Reshaping a nanobody against a cyanobacterial dehydratase

The starting design is a 115-residue nanobody that sits against a helix and the adjoining loop of its target, a putative pterin-4-alpha-carbinolamine dehydratase from Cyanobacteriota. All structures and binding effects described here are computed, and none has been measured.

Target sequence: MNCILSVLIIANVAAQGRVDTYPRLVPANQHTIVQAKNSFIRLSPTEVRLRMLNLPNWTTDGNTLFYTRTFEDFVEAINFINSLVEPAEQLNHHPDIRIQYNRVFLELTTHDAQGLTDLDFQLAQKISQLQVSPQSFN

Starting design: EVQLVESGGGLVQAGESLRLSCAASGSIADFLFMGWYRQPPGKQREGVAAIFSDGPAVYAESVKGRFAISKANAKNTVYLQMNSLRPEDTAVYYCKVFQYGAQYWGQGTQVTVSS

Co-folded model of the target and the binder:
């Protein structure tokens, strides 16, 4: 079930010292902002540190999860990248992906939370468990 | 490149203690992370304890109160004090460190706890 609740009411106040109506400079913030509560709550530094115990193949700077893997060749690197599609689509959460010939670099973060969330760690765990099979390329 | 040399493993009886050491080589001025993982027989590698450069040590729930991680900056060494050992603590213990863009593992040291 795809349950997406996107209700954002923002009202803002004029930058020139004049109070505009809520809809102009305080985007929908003139009224109580009802943000949809979602799973993108930013984890505390303590929770991130604890979660890293469960991700032996990942590193972090506290705001982003990093993963690097070197493959035998370009074909195997591409096969690995293709294997990321299913878990990323299932979670509706996607890594930044960079490839340099046979090396793949992944970064996970939640931009809306300006840091790491449970979703980043869920995806990292799924990626860590992937079994990569060769694919034929012509 | 950083090399890690683990020591202090062995065979002990339940209830006894061991102290693992992880000596790092090379010039790493600031580790972001220094930690211990273990791989029990037939199981996946799991985290045990870690120190981050900017926070207190963290521990897996199964070892809280029994294990203590520490470091000696002058010796560039990380320790894992393991007290009140149980047969389920039997595993190969690995030291890991990382900083931006790079992580390093030791070769592992065996800890066997007999009942």
């Amino acid at each position: 079930m795809n349950c997406i609740l996107s209700v954002l009411i923002i009202a803002n106040v004029a930058a020139q010292g004049r109070v505009d109506t809520y809809p102009r400079l305080v985007p929908a913030n003139q009224h109580t902002i009802v943000q949809a509560k979602n799973s993108f709550i930013r984890l505390s530094p303590t929770e991130v540190r604890l979660r890293m115990l469960n991700l032996p193949n990942w590193t972090t700077d506290g705001n982003t999860l990093f993963y690097t893997r070197t493959f035998e060749d370009f074909v195997e690197a591409i096969n690995f990248i293709n294997s990321l599609v299913e878990p990323a689509e299932q979670l509706n959460h996607h890594p930044d992906i960079r490839i340099q010939y046979n090396r793949v670099f992944l970064e996970l973060t939640t931009h809306d939370a300006q840091g790491l969330t449970d979703l980043d760690f869920q995806l990292a765990q799924k990626i860590s468990q992937l079994q990569v099979s060769p694919q034929s390329f012509n | 490149e950083v090399q890690l040399v683990e020591s202090g493993g062995g065979l002990v009886q339940a209830g006894e203690s061991l102290r693992l050491s992880c000596a790092a080589s090379g010039s790493i001025a600031d580790f972001l992370f220094m930690g211990w993982y273990r791989q029990p027989p037939g199981k996946q590698r799991e985290g045990v304890a870690a120190i981050f450069s900017d926070g207190p040590a963290v521990y897996a729930e199964s070892v809280k109160g029994r294990f203590a991680i520490s470091k000696a900056n002058a010796k560039n060494t990380v320790y894992l004090q393991m007290n009140s050992l149980r047969p389920e603590d039997t595993a190969v213990y690995y030291c890991k460190v990382f900083q931006y863009g790079a992580q390093y593992w030791g070769q592992g040291t065996q800890v066997t706890v007999s009942s």

Residues are numbered sequentially along each chain, not by an antibody scheme. At the target's helix, the binder's CDR2 supplies V58, which rests on R49, L50 and L53, and D54, which forms a salt bridge and a backbone hydrogen bond with R49. The binder's F52 lies against the target's R49, M52 and T60.

CDR3 follows the target's loop. The binder's K96 hydrogen-bonds to the backbone of P56 and W58, while its F98 covers T59 and T60, its Y100 meets D61 and its Q103 leans on T59. The framework takes part too: Y37 hydrogen-bonds to the backbone of the target's M52 and touches L53 and P56, G47 pairs backbone to backbone with the target's L53, and W105 rests on the target's P56.

Each variant changes a residue of the binder and is compared with the working design, the best one so far.

Binding with F98H is predicted to hold. In CDR3, phenylalanine lies across the target's T59 and T60; histidine keeps the T59 contact and hydrogen-bonds to the backbone of T60. Elsewhere, the binder's L32 reaches the target's D61, the backbone of its Y100 bonds to T59, and its F52 leaves M52. A smaller, more polar ring seems a fair trade beside these threonines, and the working design keeps F98.

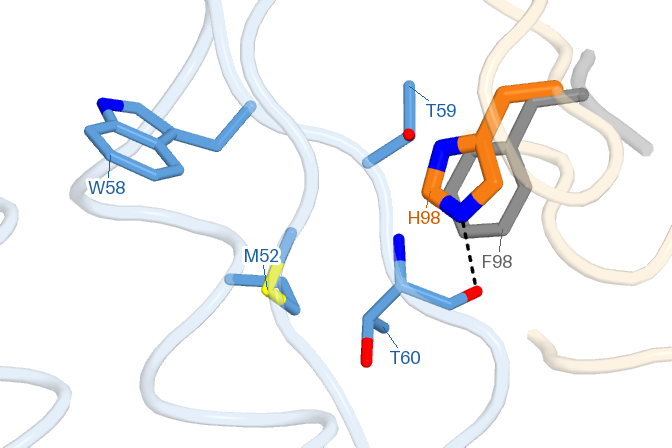
F98H near the target's M52, W58, T59 and T60, with the old side chain in gray, the new one in orange and target residues in blue. Each close-up shows one of several predicted models, with close polar atoms joined by dashes; the text goes by what most predictions agree on, which may be fewer bonds.

Were the binder to take on L32Y, the predicted result would be an improvement in binding. Leucine at this CDR1 position only grazes the target's T60, and tyrosine grazes T60 and G62. The backbone of the binder's Y100 also gains a hydrogen bond to the target's T59. Such light contacts explain little, though the broad ring may help seat CDR3 against the target's loop. L32Y enters the working design.

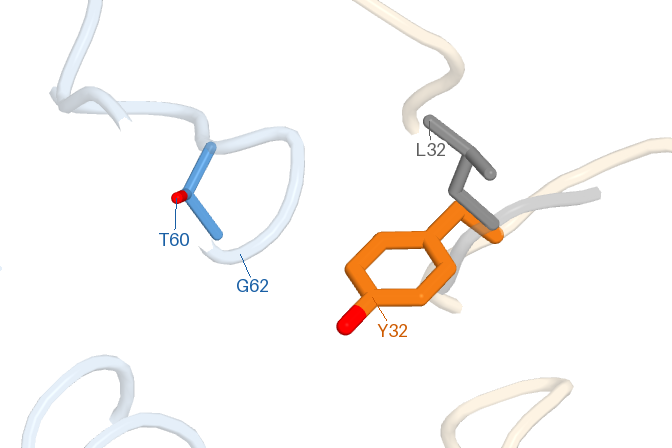
L32Y beside the target's T60 and G62.

The thing to know about Y100G is that it is predicted to weaken the interaction with the target severely. The tyrosine, in CDR3, bonds through its backbone to the target's T59, whereas glycine makes no lasting contact. Glycine has the same backbone groups, so the likely cause is indirect: without a side chain, the loop may be too flexible to hold them in position. Y100 stays.

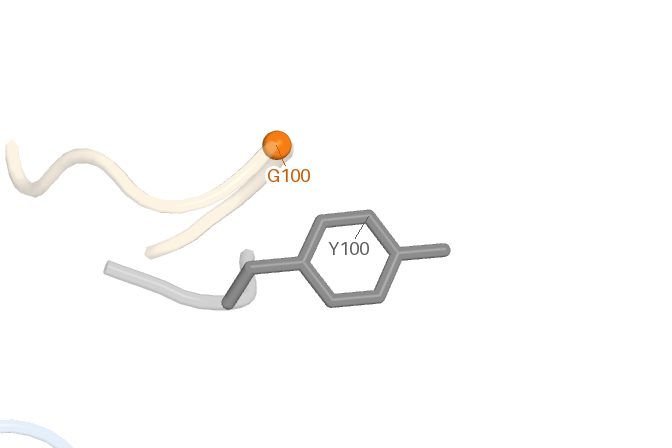
Y100G, with the old binder laid onto the new pose and no target residue close enough to be drawn.

Carrying F98E, the modelled complex appears far less stable than the working design. Glutamate still touches the target's T59 but gives up T60, and the bond from the binder's Y100 to T59 disappears. The binder's Q103 picks up packing and a backbone bond at the target's N57, evidently too little to compensate. Losing the flat ring probably hurts, and a negative charge near the target's D61 may add to the cost. The change is dropped.

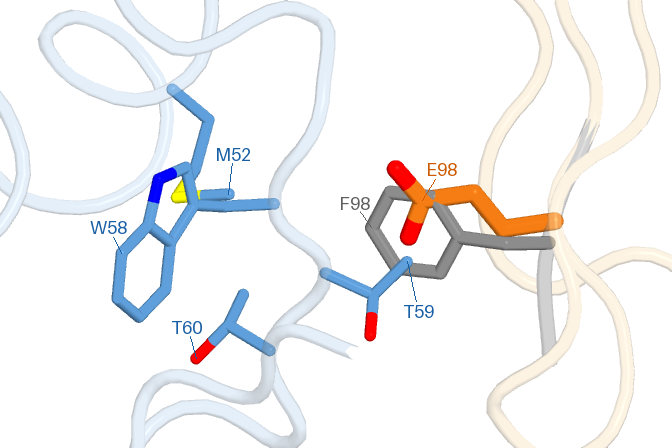
F98E with the target's M52, W58, T59 and T60.

Y32N is a large loss for predicted binding. Tyrosine brushes the target's T60 and G62, and asparagine brushes T60 and D61, so the contacts hardly account for the difference. With tyrosine ahead of both leucine and asparagine, a reasonable inference is that this CDR1 position benefits from bulk and nonpolar surface. Y32 is retained.

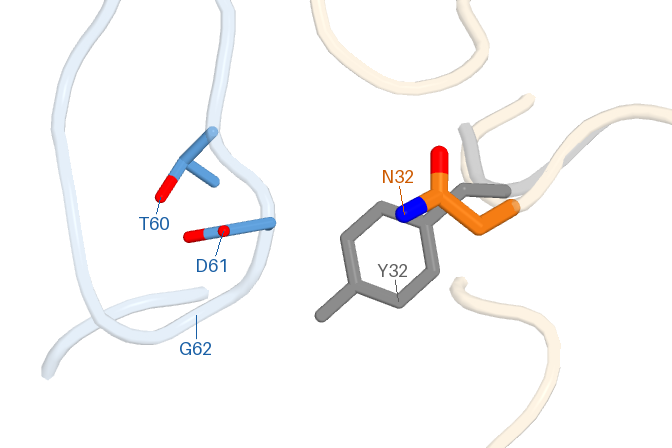
Y32N next to the target's T60, D61 and G62.

Binding with K96T is predicted to worsen sharply. Lysine reaches from the base of CDR3 to the backbone of the target's P56 and W58, where its amino group can donate hydrogen bonds to carbonyl oxygens. With threonine, the binder has no reliable modelled placement, so no new contacts can be described. Threonine is presumably too short to take over the job, and K96 remains.

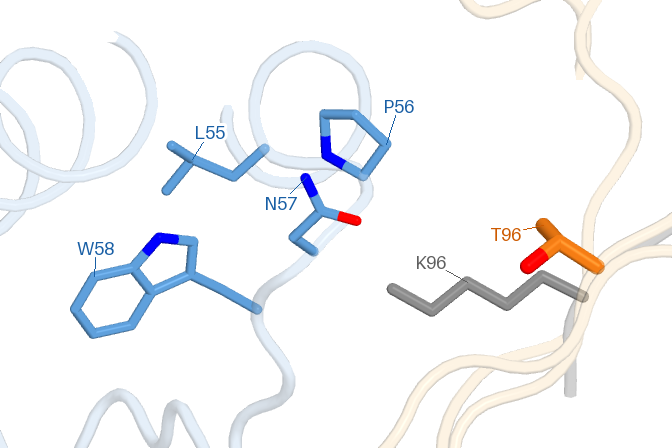
K96T and the target's L55, P56, N57 and W58.

Were the binder to take on Y59H, the expected result would be essentially no change in binding. Both rings at this CDR2 position merely skim the target's L50 and L53. A residue so loosely engaged probably has little to lose by becoming smaller and more polar. The working design keeps Y59.

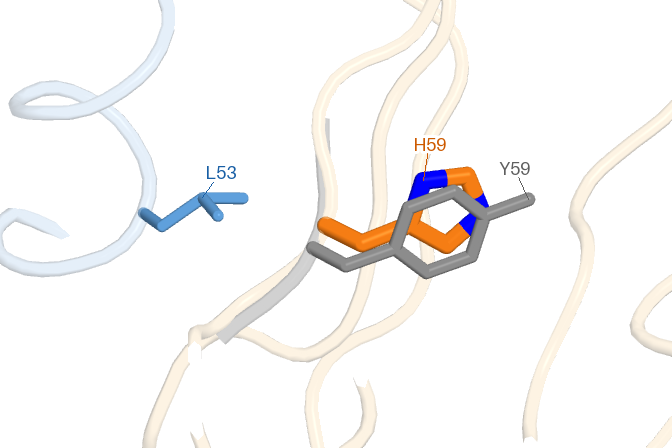
Y59H near the target's L53.

The thing to know about D54Y is that it greatly weakens the predicted interaction. Aspartate in CDR2 forms a salt bridge with the target's R49; tyrosine finds no stable contact, and the binder shifts on the target. The change both removes a complementary charge and adds a bulky ring, and either could contribute. D54 stays.

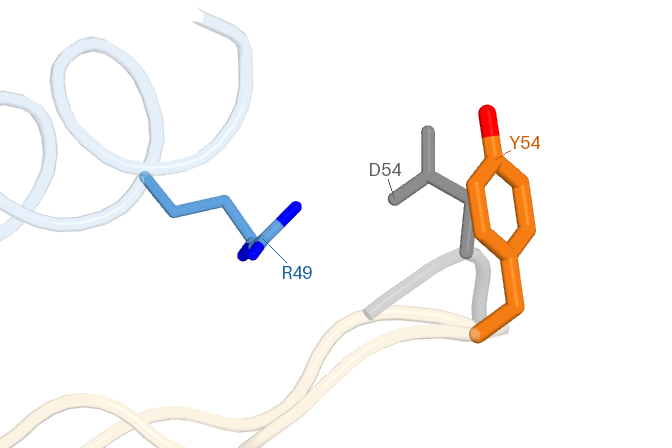
D54Y alongside the target's R49.

Carrying K96E, the complex is predicted to be less stable than the working design. Lysine's bonds to the backbone of the target's P56 and W58 give way to a faint touch on P56, although the binder's Q103 now bonds to that residue's backbone. A carboxylate cannot donate hydrogen bonds to carbonyls, so both replacements suggest a need for a long donor here. Why glutamate costs less than threonine is unclear. It is not carried forward.

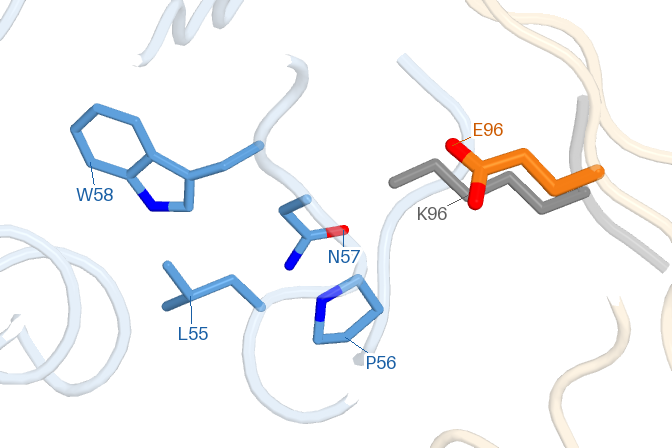
K96E with the target's L55, P56, N57 and W58.

G55Q is computed to be binding-neutral. Glycine in CDR2 is barely in reach of the target's R49, and glutamine packs against it, but the binder's neighboring D54 loses its salt bridge to that arginine. One contact may simply offset the other. This also suggests that the lost bridge alone need not explain the size of the D54Y penalty. G55 is kept.

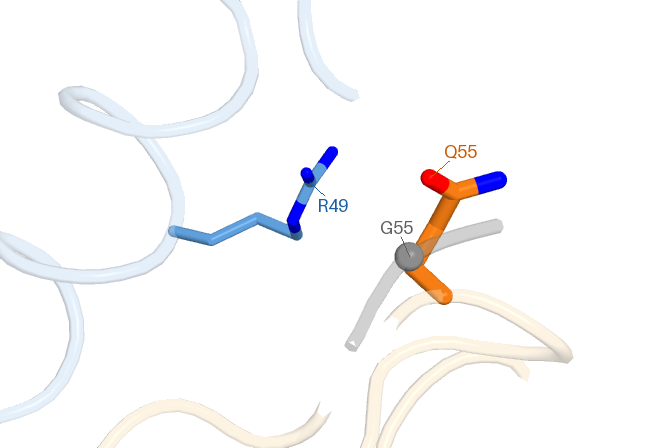
G55Q beside the target's R49.

Binding with F98Y holds in the prediction. Tyrosine preserves phenylalanine's packing on the target's T59 and T60 and adds a hydrogen bond to the backbone of T60. As with histidine, that bond brings no clear benefit, perhaps because it only replaces one with water. The ring looks like the useful feature, and F98 remains.

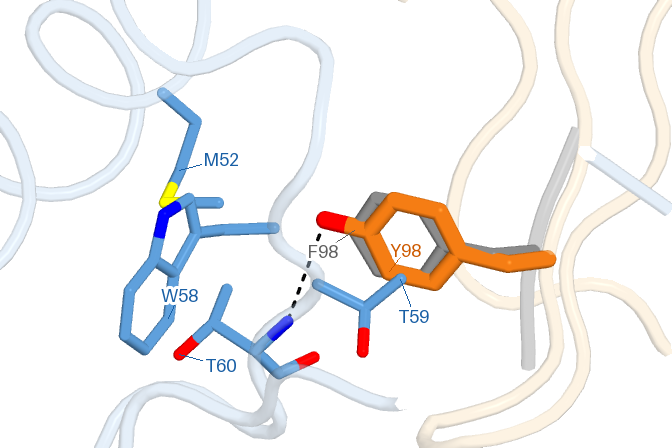
F98Y near the target's M52, W58, T59 and T60.

Were the binder to take on F52L, the result would be a predicted loss of binding. Phenylalanine in CDR2 contacts the target's R49 and M52, and leucine only R49. The binder's F33 and F98 move onto M52 and its Y32 onto G62, but its D54 loses the salt bridge to R49 and its V58 leaves L53. The flat ring may help arrange CDR2 along the helix in a way that branched leucine cannot. F52 stays.

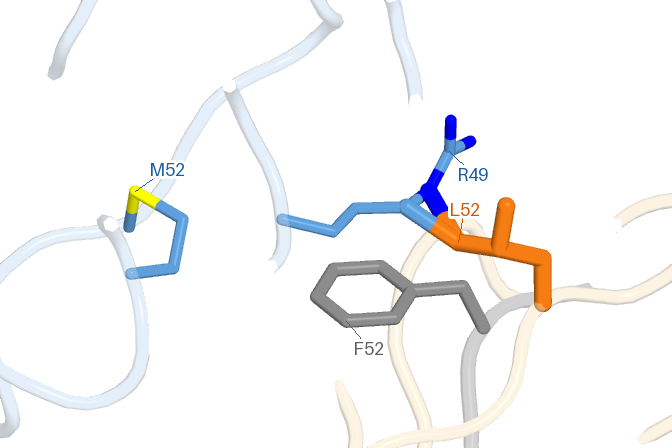
F52L with the target's R49 and M52.

The thing to know about F98N is that it is expected to weaken the interaction. Like glutamate, asparagine keeps the target's T59 and loses T60. It is uncharged, so charge cannot be the whole problem at this position. Phenylalanine, histidine and tyrosine all engage both threonines and fare alike, which points to a preference for a ring. The change is set aside.

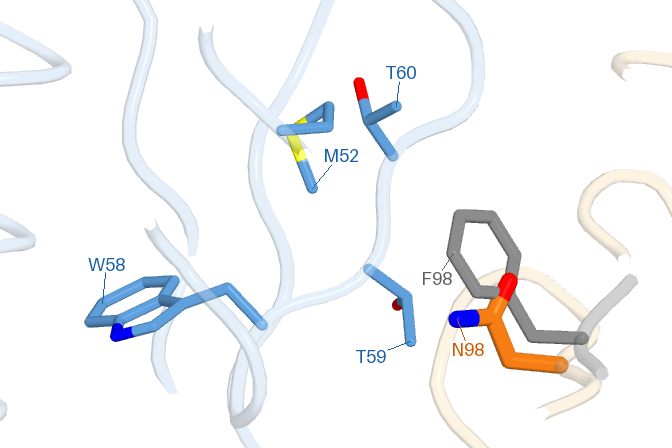
F98N among the target's M52, W58, T59 and T60.

Carrying Y100F, the modelled complex appears about as stable as the working design. Phenylalanine maintains the backbone bond to the target's T59 and also rests on D61. Read alongside the glycine variant, this suggests that the body of the side chain matters and the hydroxyl is dispensable. The working design keeps Y100.

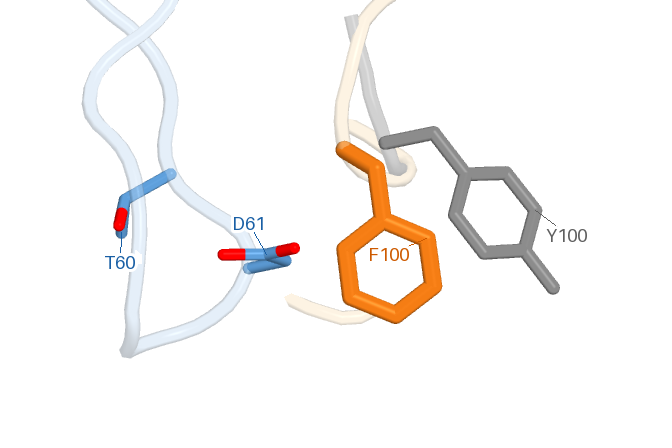
Y100F beside the target's T60 and D61.

Y59L is neutral for predicted binding. Leucine, like tyrosine and histidine, makes only glancing contact with the target's L50 and L53. Offering an aliphatic side chain to those leucines gains nothing, probably because it lies too far out to pack firmly. Y59 stays.

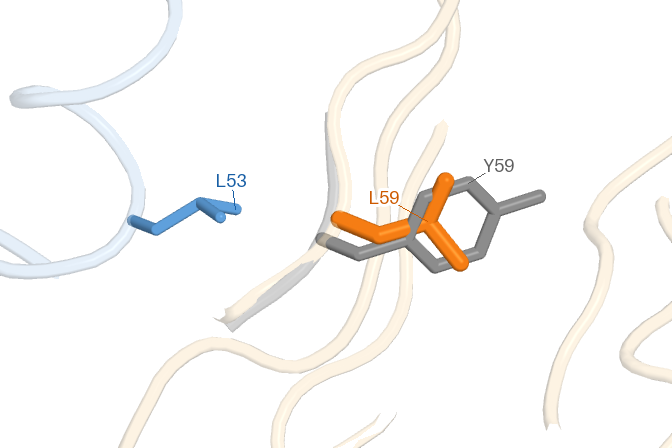
Y59L near the target's L53.

Binding with P56E is predicted to improve. The binder's proline, in CDR2, scarcely meets the target's R49. Glutamate forms a salt bridge with it and also packs on and hydrogen-bonds to the target's T46, while the binder's F52 loses contact with M52. The longer, acidic side chain seems well suited to these polar residues, about a helical turn apart. P56E joins L32Y in the working design.

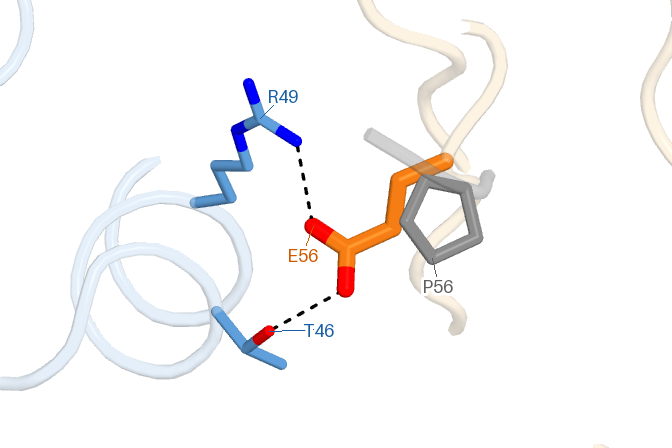
P56E with the target's T46 and R49.

Were the binder to take on Q103H, the predicted result would be a large loss of binding. Glutamine in CDR3 leans on the target's T59; histidine instead packs on N57 and bonds to the backbone of the target's P56. Farther away, the binder's Y37 switches its backbone partner from M52 to L53, its G47 loses the backbone bond to L53, and its E56 no longer packs on T46. The new local contacts seem to come at the price of the wider fit, so Q103 is kept.

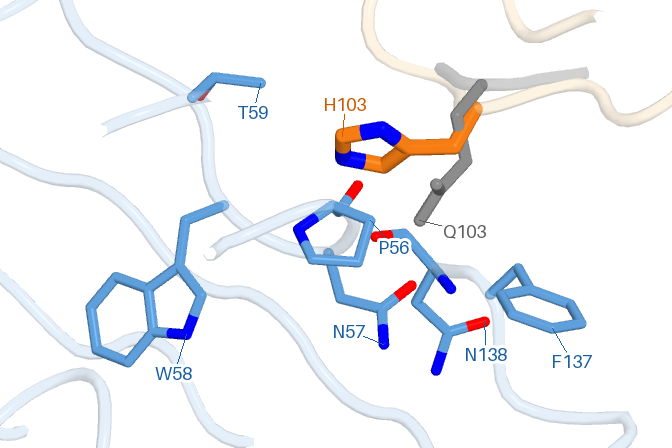
Q103H, with the old binder laid onto the new pose, near the target's P56, N57, W58, T59, F137 and N138.

The best design overall carries L32Y+P56E. It is predicted to bind far better than the starting design, and its interface is modelled with confidence. In that model, the binder's Y32 packs on the target's T60 and D61, its Y100 reaches D61 and F66, and its D54 and E56 both form salt bridges with R49.

Final design: EVQLVESGGGLVQAGESLRLSCAASGSIADFYFMGWYRQPPGKQREGVAAIFSDGEAVYAESVKGRFAISKANAKNTVYLQMNSLRPEDTAVYYCKVFQYGAQYWGQGTQVTVSS

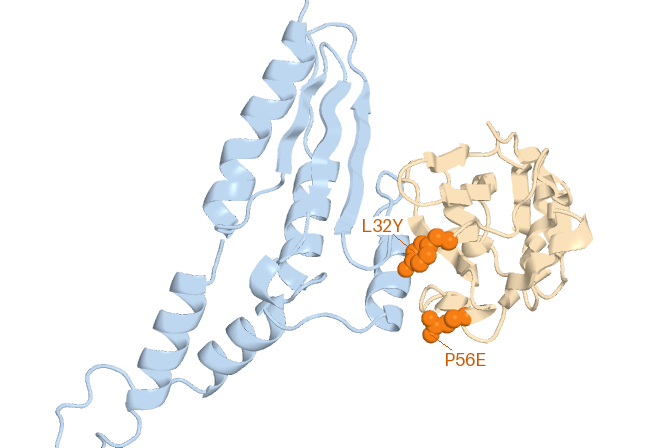
The whole final complex, with the target in pale blue, the binder in pale orange and the side chains of Y32 and E56 as orange spheres.

At the target's helix, the predictions favor acidic side chains at binder positions 54 and 56 facing R49, with glutamate at 56 also reaching T46, and phenylalanine over leucine at 52. Along the target's loop, they favor lysine at binder position 96 for the backbone of P56 and W58, glutamine at 103 against T59, and rings at 32, 98 and 100 around T59 through D61. The binder's Y37, G47, V58 and W105 keep their contacts in the final model but were never varied, while positions 55 and 59 tolerate the changes tried without gain.

The predictions disfavor asparagine at binder position 32 or 98, glutamate at 96 or 98, threonine at 96, glycine at 100, tyrosine at 54 and histidine at 103. Above all, they favor strengthening lightly engaged positions while preserving the fit across both helix and loop.